The surface this binder covers lies on a DNA polymerase beta domain protein region from Chrysiogenaceae. It spans helices, strands and loops, mixing hydrophobic side chains with charged and polar ones.

Target sequence: MLHEALKQTNLTAEETRALEKALKQVKTKFAKVVTNAVIYGSTIKQSEPVKRKDLNVLVIMNQKDNDVARSLEEVLEQVDKKIKLDLKILSLEEYVAEAHLESSFYRKVTQEGVEIYKNDELLEPVSS

Starting minibinder, 63 residues: MLEEIIRRVVEEVRREDPDVDDWKIRLAVLAFRSYVKKYGLDDEEELVRLLRELLYEFIRRRR

All structures and effects on binding are computed with a model, not measured.

At the start, the binder's second helix lies across target V38, I60, L92 and E115, while its third meets target Y95, A99, H100 and Y106. Each round makes replacements in the parent, the best binder so far, and they carry forward only if the variant becomes the new parent.

What does R62H do, at a binder loop arginine with no lasting target contact?

Result: Predicted binding is about the same. The histidine finds no steady partner either, although binder L30 now meets target T35.

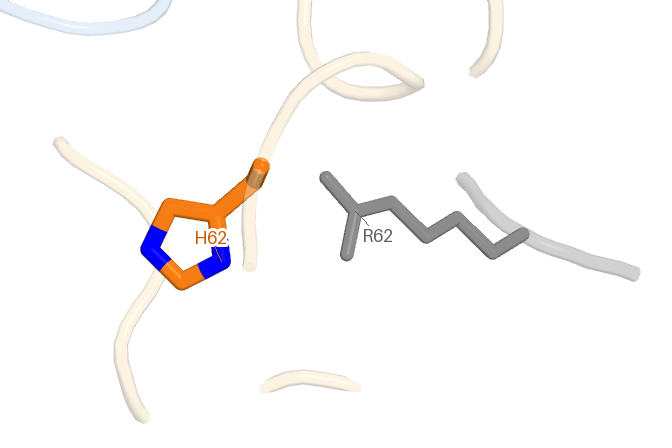
R62H, with no target residue near enough to draw; close-ups show old side chains in gray, new ones in orange and target residues in blue. Each close-up shows one of several predicted models, with close polar atoms joined by dashes; the text goes by what most predictions agree on, which may be fewer bonds.

What about R26K/K37E, in the second helix? Binder R26 forms a salt bridge with target E115 and lies against L123 and the like-charged K118; binder K37 has no steady partner.

Result: The variant is predicted to bind far worse and cannot be placed reliably. Lysine keeps the charge but may lack arginine's reach, though the charge reversal at 37 could also be responsible.

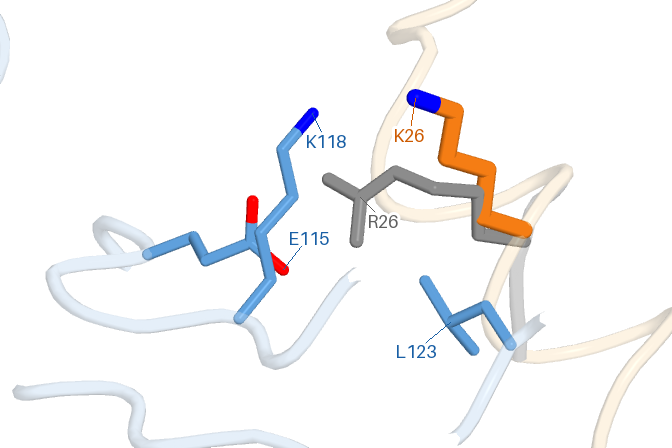
R26K beside target E115, K118 and L123.

How does E57L fare? This third-helix glutamate hydrogen-bonds to target H100 and has a backbone hydrogen bond with target Y106.

Result: It is predicted to bind better and becomes the parent. Leucine keeps the backbone bond and rests against target A99 and H100, suggesting that this spot prefers nonpolar contact to a charged group.

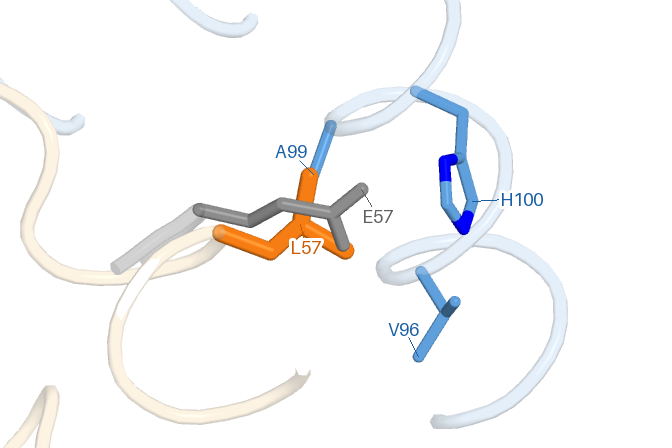
E57L with target V96, A99 and H100.

What follows from K24Y/R33N? Binder K24 lies against target T110 and hydrogen-bonds to its backbone, while binder R33 grazes target E124.

Result: Predicted binding is far worse, with no dependable placement. A rigid tyrosine may be unable to reproduce lysine's hydrogen bond, but neither replacement is tested alone.

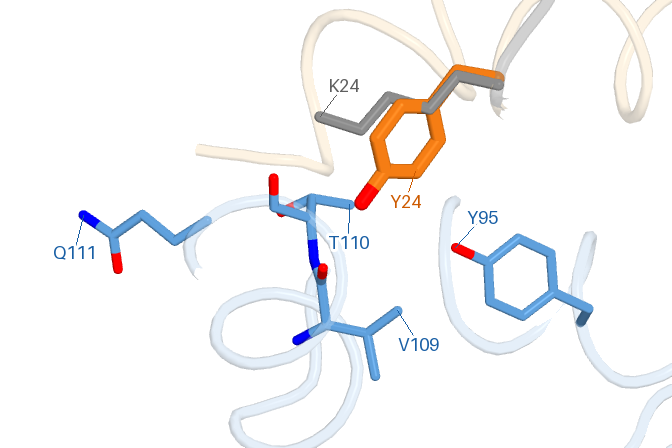
K24Y near target Y95, V109, T110 and Q111.

And R33K/F58L? Binder R33 only brushes target E124, whereas F58, in the third helix, covers target Y95, V96 and A99 and has a backbone hydrogen bond with Y106.

Result: This pair is predicted to bind better, and both are kept. Binder L58 retains target Y95 and the backbone bond, and binder K33 skims target P125. Binder K24 gains a hydrogen bond to target T110, while binder K38 loses its salt bridge to target E93. The smaller leucine may let the helices settle differently, though the credit cannot be divided.

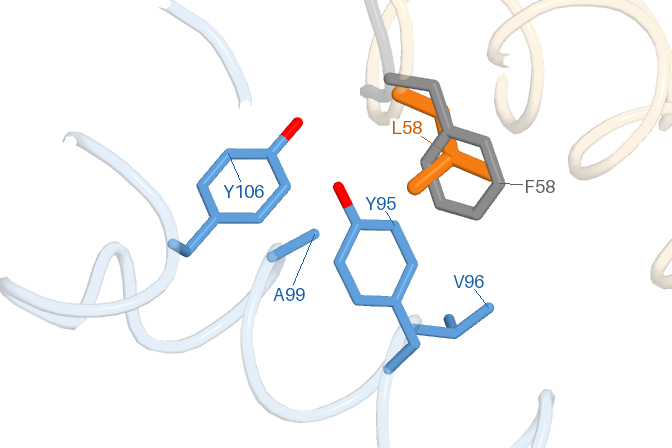
F58L among target Y95, V96, A99 and Y106.

What happens with R26I/L57M/L58Y/R60N? In the parent, the arginines form salt bridges with target E115 and E102, and the leucines touch target A99, H100 and Y95.

Result: The design is predicted to bind far worse, and its position becomes uncertain. Removing the salt bridges is a plausible cause, as is crowding by tyrosine.

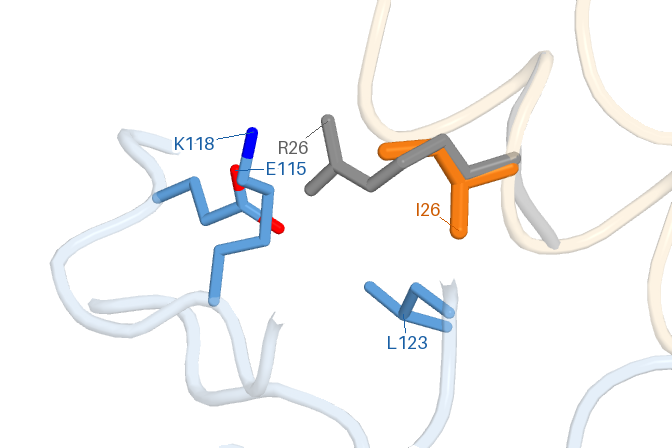
R26I beside target E115, K118 and L123.

Does S34V/Y35M matter, when neither second-helix residue holds a steady target contact in this parent?

Result: The pair is predicted to bind worse. Binder V34 just reaches target L92, and M35 finds no partner. These contacts do not explain the decline.

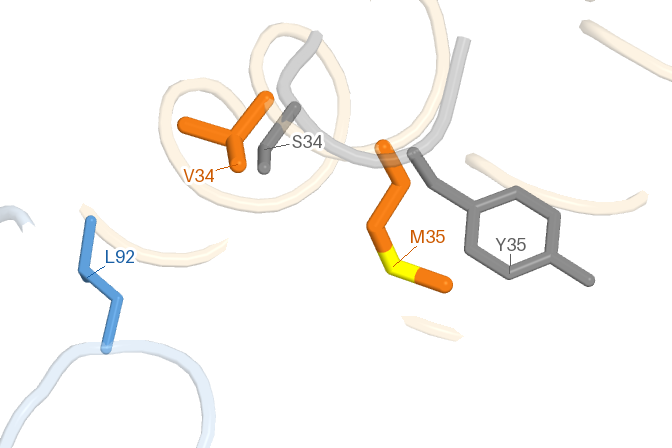
S34V/Y35M with target L92.

Where does L30W/R60L lead? Binder L30, in the second helix, leans on target L123, and loop residue R60 pairs with target E102.

Result: Binding is predicted to be far worse. Tryptophan spreads over target T35, N62, L92 and L123, and the new leucine meets target Y106 and T110. However, the E102 salt bridge disappears and binder R26 loses target L123, which may outweigh the added contact.

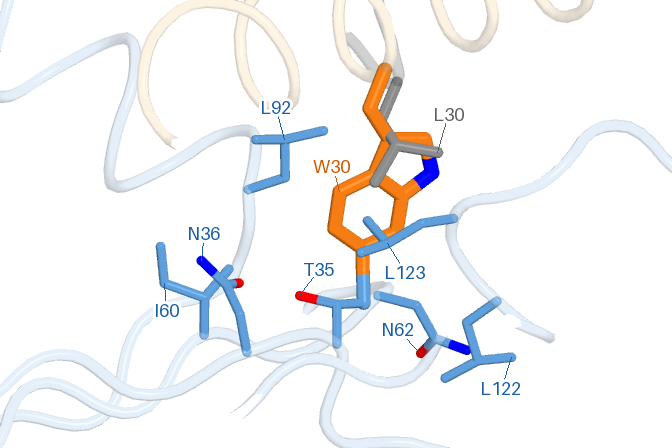
L30W amid target T35, N36, I60, N62, L92 and L123.

What should we expect of K37A/R62V? Binder K37 has no regular partner, and R62 only grazes target Q111.

Result: Predicted to bind better, this variant becomes the parent. Neither new residue touches the target steadily, so the contacts offer no explanation.

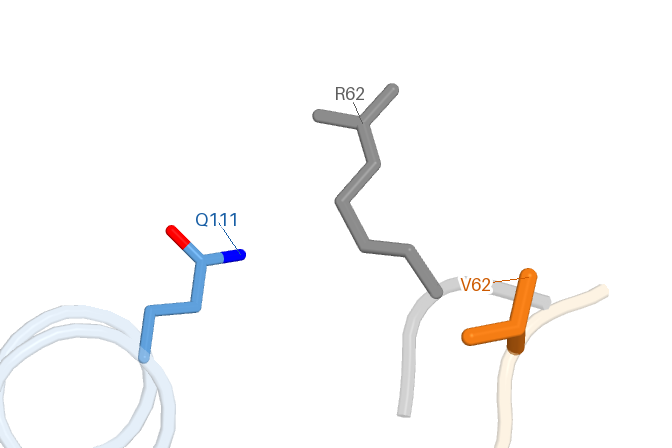
R62V near target Q111.

How about L30D/L57W? The first leucine rests on target L123, the second on target A99 and H100.

Result: The prediction is for far worse binding, without a trustworthy arrangement of the complex. Burying aspartate's charge could be costly, and tryptophan may be too large for its site.

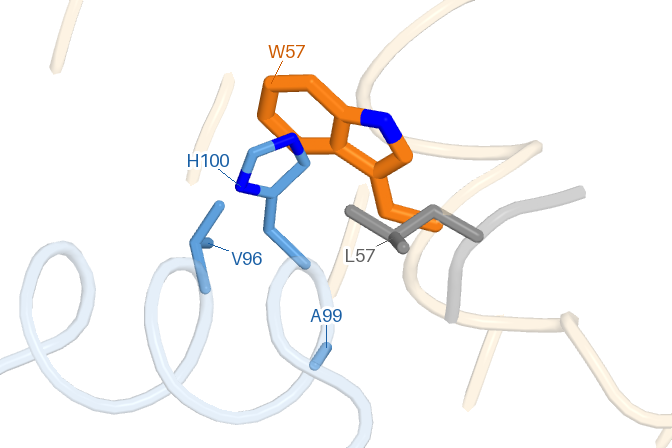
L57W with target V96, A99 and H100.

What comes of E3S/R26E/L30F/L58F? Binder E3, in the first helix, has no steady contact; R26 pairs with target E115, L30 touches target L123, and L58 touches target Y95.

Result: The combination is predicted to bind worse. Both phenylalanines make broader contact, but the backbone bond from binder 58 to target Y106 is gone. Binder E26 forms a salt bridge with target K118 while sitting near E115, so repulsion may offset that gain.

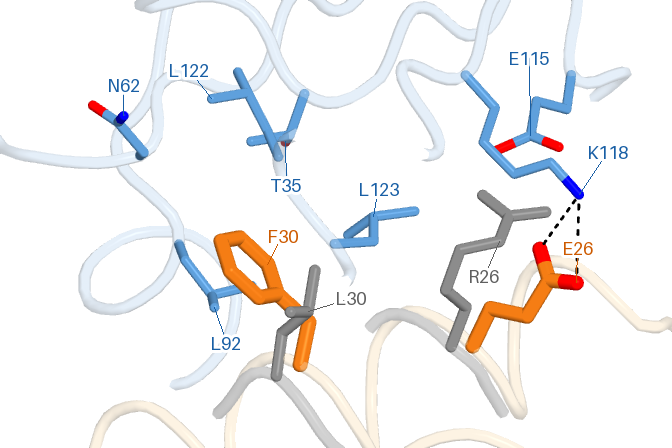
R26E/L30F with target T35, N62, L92, E115, K118 and L123.

What does E3R/K33P change? Binder E3 has no stable partner, and K33 lightly touches target E124.

Result: Predicted binding is essentially unchanged, so the parent stays. Neither new residue holds a contact, though the binder's tail picks up target E102 and R107. Proline often disrupts helices, but no net cost shows here.

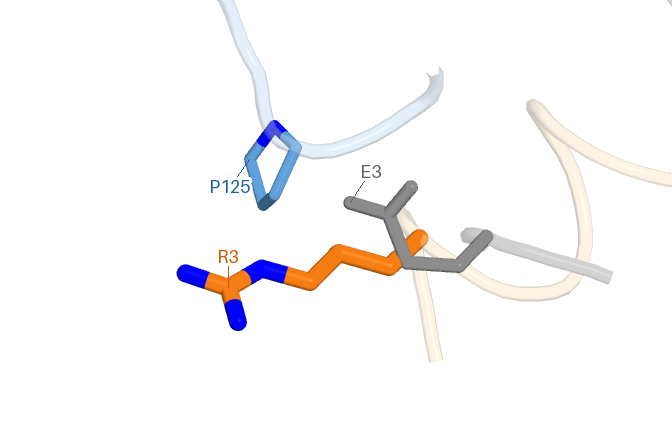
E3R near target P125.

How does E3W/L27Y/L57F/R60E turn out? Binder L27, in the second helix, nestles against target I60, L92 and Y95, and L57 against target A99 and H100. Binder R60 skims target Y106 and T110, and E3 remains unpartnered.

Result: It is predicted to bind far worse, with no reliable fit. Aromatic rings may overfill the leucine sites, although the other replacements could contribute.

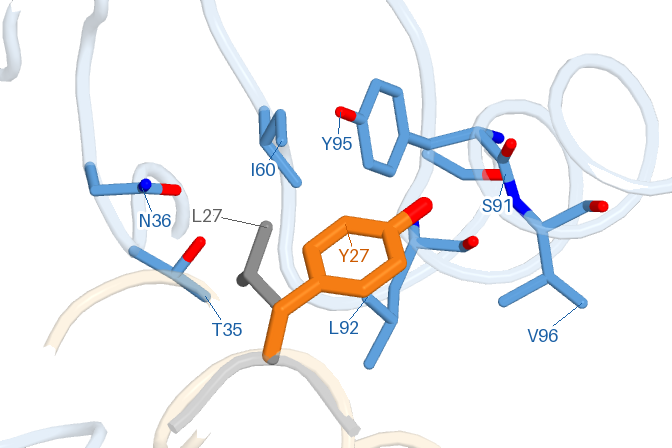
L27Y among target N36, I60, L92, Y95 and their neighbours.

And what of L27T/V62L? Binder L27 contacts target I60, L92 and Y95, while V62, in the tail, has no persistent contact.

Result: The variant is predicted to bind better and takes over as parent. Threonine keeps target Y95 and hydrogen-bonds to target N36. Binder L62 lies against target E102, Y106, R107 and T110, with a backbone hydrogen bond to Q111. Elsewhere, binder E3 reaches target P125 and V126, while binder L57 loses its backbone bond. Either the new polar pairing or a better-seated tail could account for the gain.

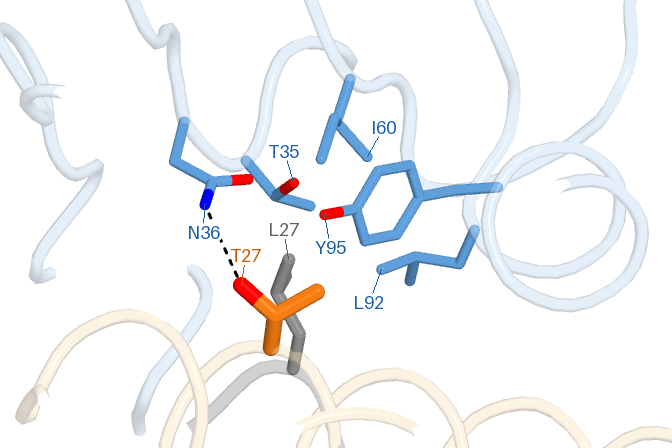
L27T with target T35, N36, I60, L92 and Y95.

What is the effect of L2F/L30N/S34V/R63Q? Binder L2 touches target V126; L30 touches target T35, L92 and L123; S34 brushes target N62, L92 and E93; and R63 has a backbone hydrogen bond with target R107.

Result: Better binding is predicted, and all four carry forward. Binder V34 sits against target L92 and E93, N30 keeps target L92 and L123, Q63 keeps the backbone bond, and F2 has no steady contact. Valine's closer fit may help, but S34V was also in an earlier pair predicted to bind worse, so it cannot simply take the credit.

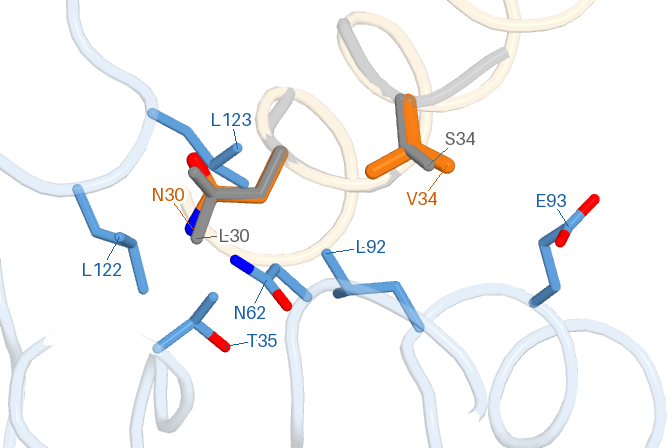
L30N/S34V with target T35, N62, L92, E93 and L123.

What does R26Y do by itself? The binder's arginine still pairs with target E115 and lies along K118.

Result: The variant is predicted to bind far worse. The binder sits differently, with tyrosine only grazing target V126. This lone replacement points to the arginine, probably through its salt bridge, as an anchor.

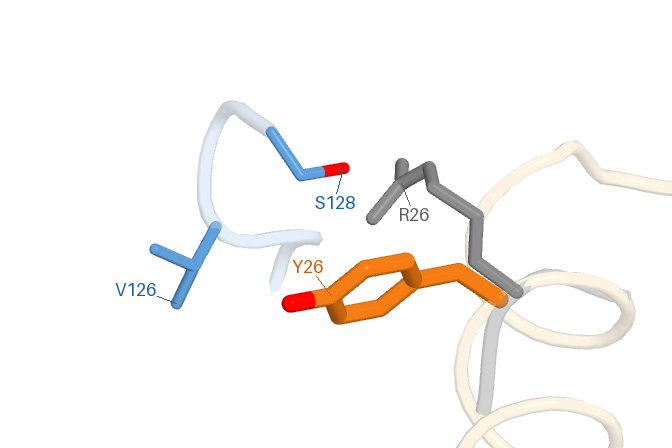
R26Y near target V126 and S128.

The best design overall comes from round 15 and is predicted to bind far better than the start, with a confidently modelled interface. It carries L2F/L27T/L30N/R33K/S34V/K37A/E57L/F58L/R62L/R63Q.

Final sequence: MFEEIIRRVVEEVRREDPDVDDWKIRTAVNAFKVYVAKYGLDDEEELVRLLRELLYLLIRRLQ

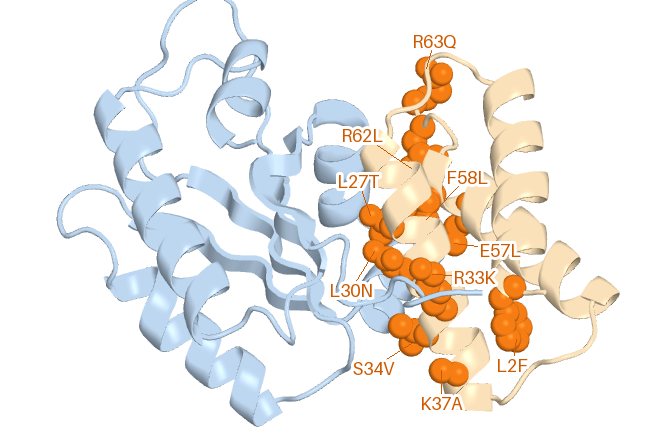
The final complex, with the target pale blue, the binder pale orange and side chains that differ from the start as orange spheres.

So what does this target want? In the binder's second helix, the predictions favor arginine at 26 facing target E115, lysine at 24 by target T110, and the never-varied W23 over target V38 and V109. Modest side chains suit binder positions 27, 30 and 34, including a threonine that hydrogen-bonds to target N36. In the third helix, they favor leucines at 57 and 58 against target Y95, A99 and H100, and in the tail, R60 paired with target E102 and L62 along target Y106 and R107. Of the gains, only E57L is isolated.

The predictions disfavor replacing binder R26, placing aromatic residues at 24, 27, 30 or 57, and putting a negative charge at 30. Apart from R26Y, those warnings rest on combined replacements, so they are best treated as leads.